User: The target is a bacterial phosphinothricin acetyltransferase: MLVRTISDEDVNSITEIYNYYISETLATFETEIIIPNDMSERISKVKSNNLPWIVAEDDFGHVIGYAYATKWRERFAYRFSVEITVYLSATSTNKGAGTSLYKALFAELKLRNMHSVIGGITLPNAASVALHEKFGMVKVAHFKEVGFKNNQWLDVGYWQGAIPH

The starting binder is a nanobody, numbered sequentially along its chain: EVQLVESGGGLVQAGGFLRLSCELRGSTFDNQTFAWFRQAPGKEREFVAGMSDTTEYAEFVKGRFTISRDNAKSTVYLQMSSLKPEDTAIYFCARRQVVRDGVLYRAEWYWGRGTQVTVSS

The two are predicted to dock like this:
């Protein structure tokens, strides 16, 4: 397993990973699948904000997961705060891809002088909670029934940590 | 200079077999990741088989193709059997290139020139 910078060739694979979560899970509140051009625009926005988008690949260059950061909020005072996101291929058997992606993501954010890191998690999701807490993040908010997908109300929790300096 | 030199392509009847060879020149062969890709007319290049510490095969070739290596000859092979007309393509040997880029890596395929395989019905 290799963790590397995103390239243009990854867009189709990343779109396939994300569309699985749209159609088969509650992990994202999007309800309609997207096309690769939509994903490419999202990647370009992250890059234009000088924020990282990284991928994990198997030995043969197949993308098995990705992670990225976005601005927490648009107002200038938030410029050192980011939201982080990770998705893993549903067909992957590589354990530890989430840990490897977040380890690299935190290192990239440190290089960019980021301070606060926030992760939103649709609950319940024990695996995602464990991953975020492994990186020293703590739960700071719980929003009850703020999402509605697949005919059910869904809670969102927020975890927060800091980039060590 | 690093080179990947493919050979062994040609014209074969459906149901036949071919063995493709790929010699790595000008670089260390051991502990490298190699793959075979193919590109049919009007289609994008697609993964066929790969070899590292493990092997992987595309679903459309499962059970028909075998990837192997000979470290003494710095050569990767693709043994192709039960060939079908839809296997007609240019077959490319590739090596995974990994370069440090700060705390991350950049990775891409280093491509050979390709060898033509044509399967007649």
């Amino acid at each position: 397993m290799l963790v590397r910078t995103i390239s243009d060739e990854d867009v189709n694979s990343i779109t396939e990973i994300y569309n699985y979560y749209i159609s088969e899970t509650l992990a994202t509140f999007e309800t309609e699948i997207i096309i690769p051009n939509d994903m490419s625009e999202r990647i370009s926005k992250v890059k234009s904000n000088n924020l990282p988008w990284i991928v994990a690949e198997d030995d043969f260059g197949h993308v098995i997961g990705y992670a990225y950061a976005t601005k927490w909020r648009e107002r200038f005072a938030y410029r050192f705060s980011v939201e982080i996101t990770v998705y893993l291929s549903a067909t992957s058997t590589n354990k530890g891809a989430g840990t490897s992606l977040y380890k690299a993501l935190f290192a990239e954010l440190k290089l960019r002088n980021m301070h606060s890191v926030i992760g939103g998690i649709t609950l319940p999701n024990a695996a995602s909670v464990a991953l975020h807490e492994k990186f020293g993040m703590v739960k700071v908010a719980h929003f009850k029934e703020v999402g509605f997908k697949n005919n059910q109300w869904l809670d969102v929790g927020y975890w927060q940590g800091a980039i060590p300096h | 200079e690093v080179q990947l030199v493919e050979s062994g392509g040609g014209l074969v009847q459906a149901g036949g077999f071919l063995r493709l060879s790929c010699e790595l020149r000008g670089s260390t062969f051991d502990n490298q990741t190699f793959a075979w890709f193919r590109q049919a007319p009007g289609k994008e290049r697609e993964f066929v088989a790969g070899m590292s510490d493990t092997t992987e095969y595309a679903e459309f070739v499962k059970g028909r193709f075998t990837i192997s290596r000979d470290n003494a000859k710095s050569t990767v092979y693709l043994q192709m059997s039960s060939l079908k007309p839809e296997d007609t393509a240019i077959y490319f040997c590739a090596r995974r290139q990994v370069v440090r880029d700060g705390v991350l890596y950049r990775a891409e395929w280093y491509w050979g020139r390709g060898t033509q395989v044509t399967v007649s019905s």

Where do they meet?

Model: The site spans target strand residues L2 to T5, I54 and E57, the loop from D58 to H62, and a helix bearing A104, A107 and E108. The binder's CDR3 lies against the strands and helix, while its T33, F47, S52, E56 and W109 surround target F60. Every structure and binding outcome here is computed from a model, not measured.

User: Does T to F at position 55, with R to Y at position 96, make the binder stick better?

Model: T55 in CDR2 has no steady contact, while R96 in CDR3 forms a salt bridge with target E57, close to target R4. Predicted binding is far worse. The mutant has no reliable placement, possibly because the bridge is lost, though either substitution could be responsible.

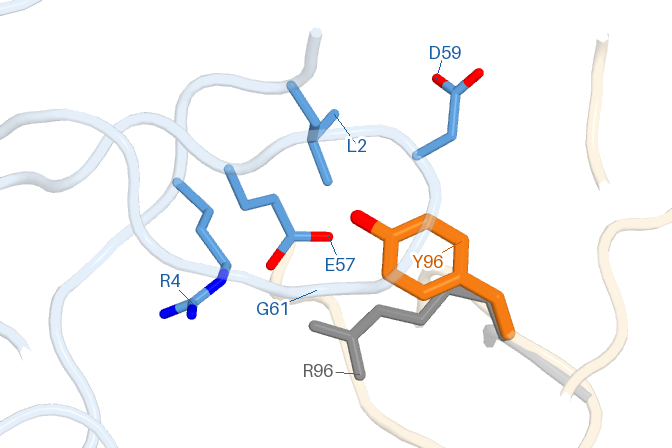
R to Y at position 96, overlaid on the earlier pose, with the old side chain gray, the new orange, and target residues including R4 and E57 blue. The close-ups each come from a single predicted structure, whose polar contacts are dashed; the text follows the consensus of the predictions, so the two can differ.

User: With S to G at position 52 and R to S at position 96, would it hold more firmly?

Model: S52 in CDR2 hydrogen-bonds to target D59 and rests against D59 and F60; binder R96 pairs with target E57. The predicted hold is far weaker. No convincing pose emerges, plausibly because two polar anchors go at once.

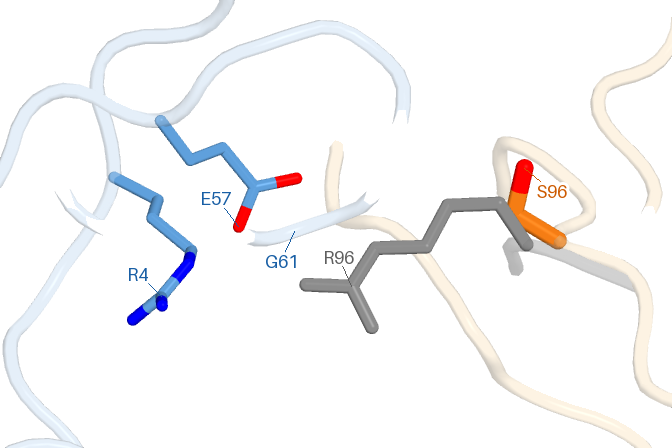
R to S at position 96, overlaid on the earlier pose near target R4 and E57.

User: What happens with D to L at position 101?

Model: D101 in CDR3 makes no steady contact. Predicted binding improves, and this mutant becomes the working design. Leucine makes no steady contact either, but binder L104 gains target R4 while binder V103 loses target E108. The effect may be indirect, through the loop's shape.

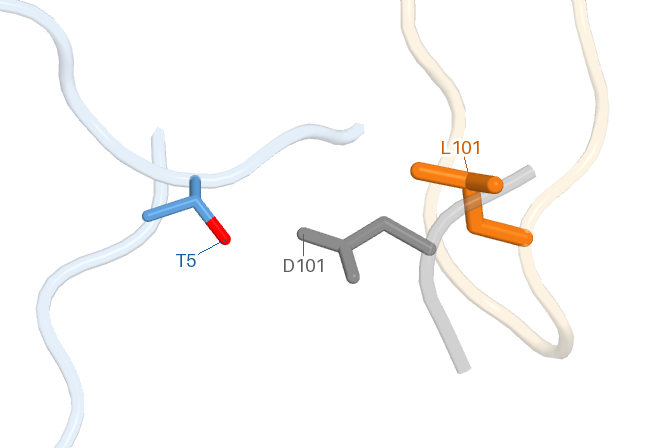
D to L at position 101, with target T5.

User: Would skipping L to S at position 104 mean missing a better binder?

Model: L104 in CDR3 sits against target V3, R4 and E108. No, predicted binding falls sharply. The mutant cannot be placed confidently, suggesting that serine is too small or polar to replace leucine's packing.

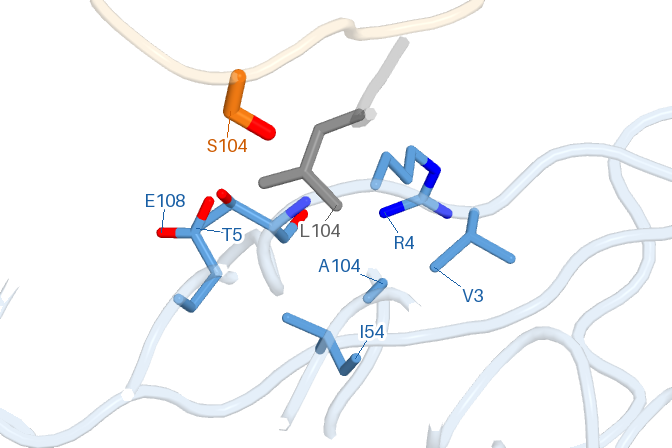
L to S at position 104, overlaid on the earlier pose near target V3, R4 and E108.

User: How would you classify G to S at position 50 with E to L at position 56?

Model: Both lie in CDR2. G50 grazes target F60, while E56 contacts F60, hydrogen-bonds to target H62 and sits near the like-charged target D58. Predicted binding is greatly decreased, with no dependable pose. Crowding F60 or losing the hydrogen bond could each contribute.

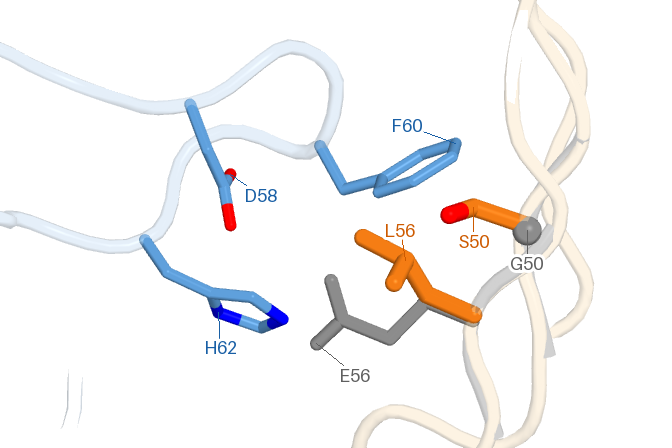
G to S at position 50 and E to L at position 56, overlaid on the earlier pose near target D58, F60 and H62.

User: Does V to D at position 103 improve binding?

Model: V103 in CDR3 leans on target A107. No, predicted binding is worse. Aspartate only brushes that alanine, and its charge probably suits this nonpolar spot near target E108 poorly.

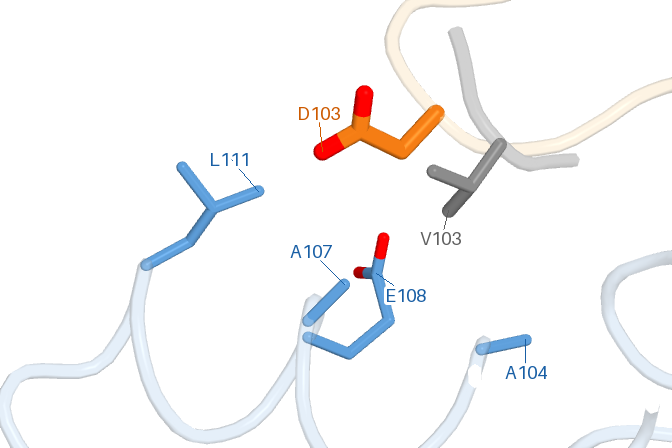
V to D at position 103, with target A104, A107, E108 and L111.

User: Would L to Q at position 104 give a firmer hold?

Model: The leucine contacts target V3, R4 and E108. No, the modelled hold is much weaker, with no trustworthy pose. Glutamine is larger than serine yet fares similarly, so hydrophobic character probably matters here.

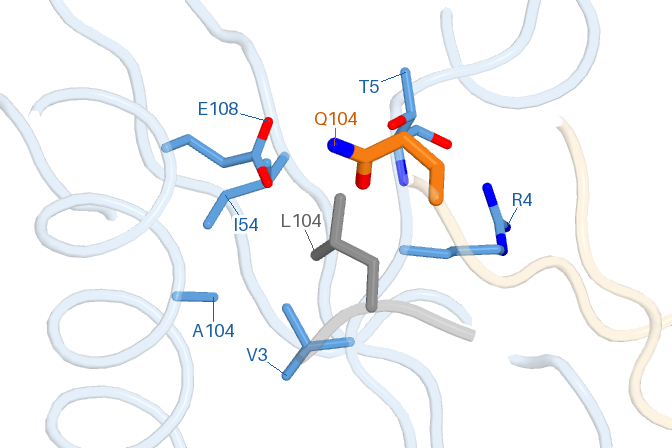
L to Q at position 104, overlaid on the earlier pose near target V3, R4 and E108.

User: What follows from A to Y at position 107 with W to Y at position 109?

Model: In the binder's CDR3, A107 lightly touches target L2 and E57, and W109 lies against target F60. Predicted binding deteriorates greatly, and no clear pose remains. Added bulk at 107, a smaller ring at 109, or both may be the cause.

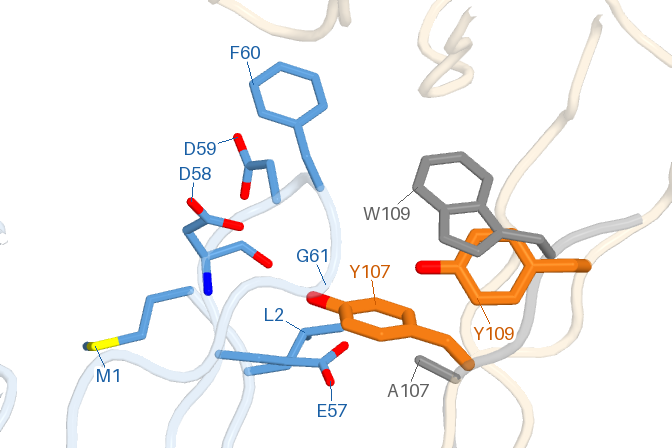
A to Y at position 107 and W to Y at position 109, overlaid on the earlier pose near target L2, E57 and F60.

User: Would skipping Y to S at position 105 mean missing a better binder?

Model: Y105 in CDR3 contacts target L2 and shares a backbone hydrogen bond with target V3. Yes, predicted binding improves, so S105 joins L101 in the working design. Both contacts persist, suggesting the ring is dispensable, but they do not explain the gain.

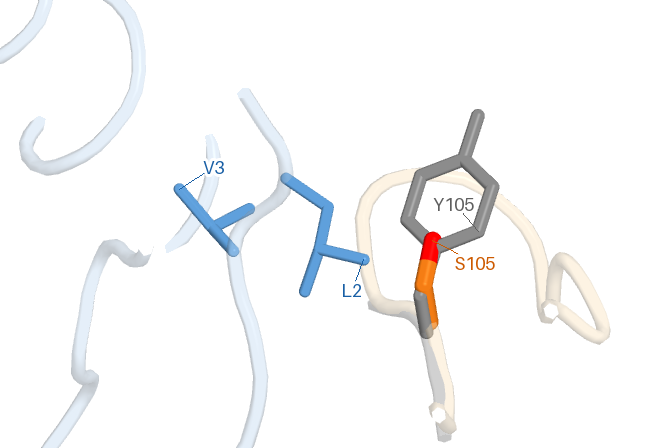
Y to S at position 105, with target L2 and V3.

User: Is binding increased, decreased or unchanged by G to I at position 50 with S to H at position 105?

Model: Binder G50 skims target F60, and binder S105 engages target L2 and V3. Predicted binding is greatly decreased, without a reliable pose. Both mutants that enlarge position 50 fare badly, hinting at little room there, though neither isolates it.

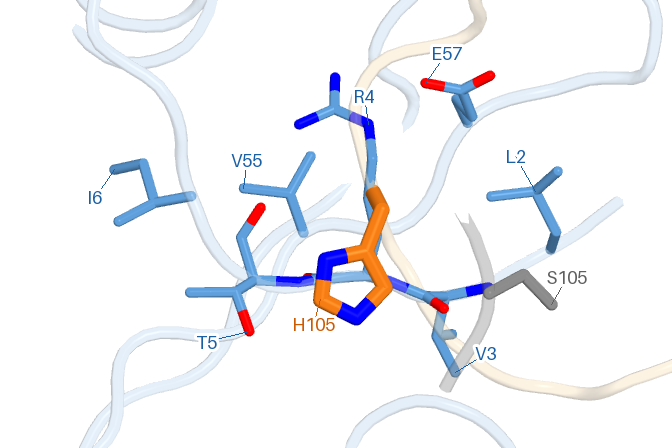
S to H at position 105, overlaid on the earlier pose near target L2, V3 and R4.

User: Does V to A at position 103 with L to G at position 104 help the binder stick?

Model: Binder V103 now rests on target A104, and binder L104 on target V3, R4, I54 and E108. No, predicted binding is far worse. Neither new residue keeps a steady contact, binder V98 and S105 lose target L2, and the backbone bond to target V3 disappears. The hydrophobic pair seems to hold this whole stretch in place.

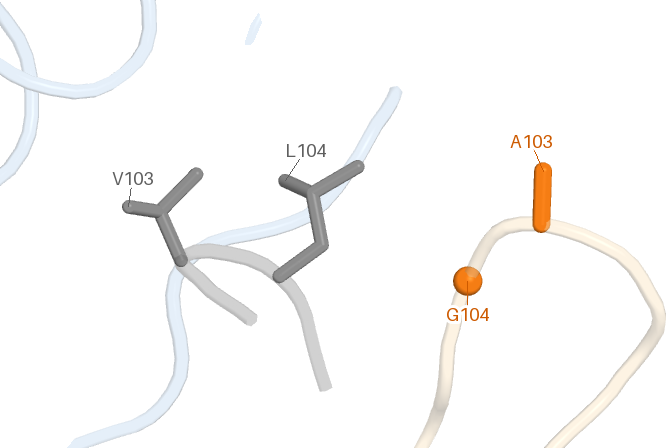
V to A at position 103 and L to G at position 104, with the old binder overlaid on the new pose.

User: Would the grip be firmer with S to D at position 105?

Model: The serine touches target L2 and bonds through its backbone to target V3. No, the predicted grip is weaker. Aspartate keeps both contacts and adds a hydrogen bond to the V3 backbone, so contacts alone do not explain this. Partly burying a charge may cost more than the bond returns.

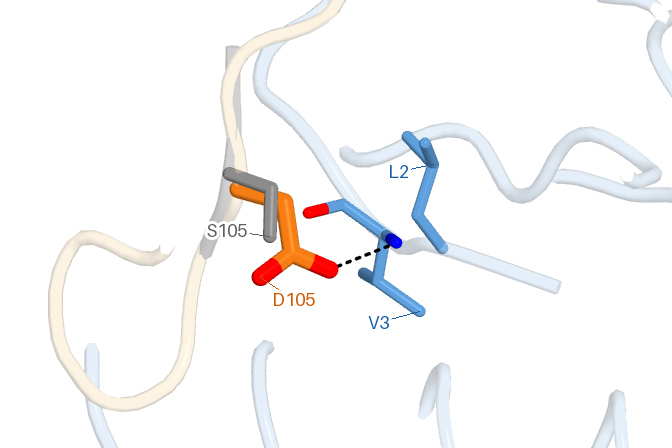
S to D at position 105, with target L2 and V3.

User: What happens with E to T at position 56?

Model: The glutamate touches target F60 and hydrogen-bonds to target H62, near the acidic D58. Predicted binding stays about level, and the working design keeps E56. Threonine retains the F60 contact, while binder L104 loses target E108. Relief from charge repulsion may offset the lost hydrogen bond.

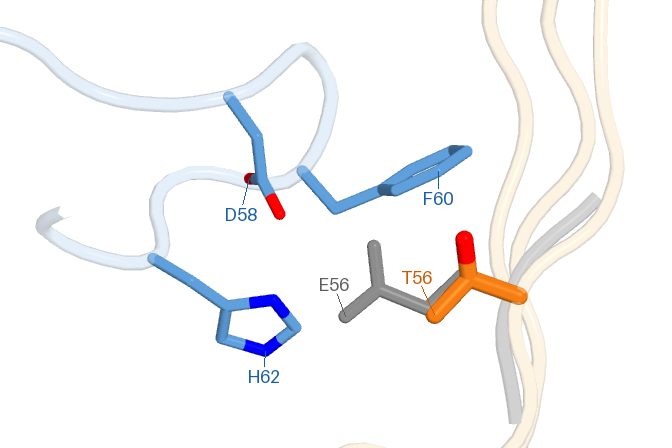
E to T at position 56, with target D58, F60 and H62.

User: Would omitting S to A at position 52 with R to D at position 96 mean missing an improvement?

Model: Binder S52 hydrogen-bonds to target D59 and touches F60, while binder R96 bridges to target E57. No, predicted binding declines steeply, leaving no credible pose. Alanine lacks the hydroxyl and aspartate would probably repel E57, but their effects cannot be separated.

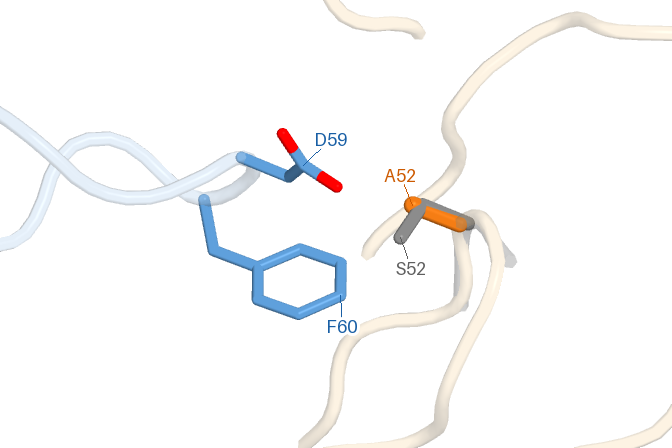
S to A at position 52, overlaid on the earlier pose near target D59 and F60.

User: How would you classify V to L at position 103 with S to D at position 105?

Model: Binder V103 meets target A104, and binder S105 meets target L2 and V3. Predicted binding is greatly decreased. Leucine reaches target K103 as well as A104, and aspartate again adds its bond to V3. The drop exceeds that with aspartate alone, so leucine probably adds a cost that the contacts do not reveal.

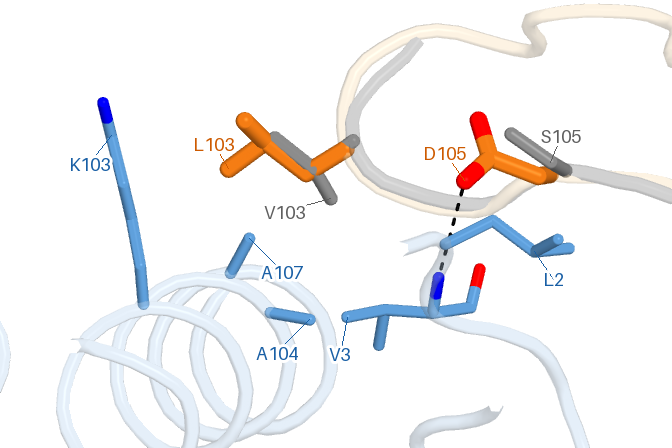
V to L at position 103 and S to D at position 105, with target L2, V3, K103 and A104.

User: Does E to K at position 56 with E to S at position 108 make it stick better?

Model: Binder E56 contacts target F60 and H62 beside the like-charged D58; the binder's own E108, in CDR3, has no steady contact. Yes, predicted binding improves, and both substitutions enter the working design. K56 forms a salt bridge with target D58, lies against F60 and H62, and hydrogen-bonds to H62, while S108 makes no steady contact. Turning repulsion into attraction is a plausible reason, although neither substitution is tested alone.

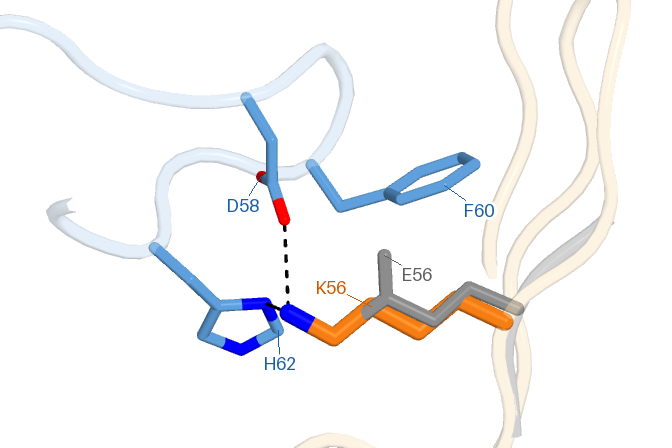
E to K at position 56, with target D58, F60 and H62.

User: Which design is best overall?

Model: The one carrying K56, L101, S105 and S108, which has a confidently modelled interface and is predicted to bind far better than the start: EVQLVESGGGLVQAGGFLRLSCELRGSTFDNQTFAWFRQAPGKEREFVAGMSDTTKYAEFVKGRFTISRDNAKSTVYLQMSSLKPEDTAIYFCARRQVVRLGVLSRASWYWGRGTQVTVSS

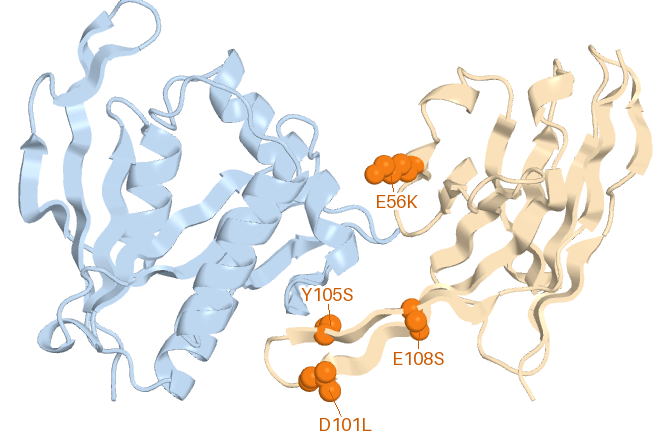
The final complex, with the target pale blue, the binder pale orange and side chains that differ from the start as orange spheres.

User: What does this target want from a binder?

Model: The predictions favor complementing the target's acidic stretch, with binder R96 facing E57, K56 facing D58 and the S52 hydroxyl facing D59. They also favor enclosing target F60 with binder T33 and the aromatic F47 and W109, probably with glycine kept at position 50.

Along CDR3, they favor hydrophobic V98 against target L2, valine at 103 against the helix, and especially leucine at 104 between strands and helix. Serine suits position 105, where the backbone pairs with target V3, and leucine is preferred to aspartate at 101. They argue against aspartate at 103 or 105, polar residues at 104 and, less certainly, replacing R96 or adding bulk at binder positions 50, 103 and 107.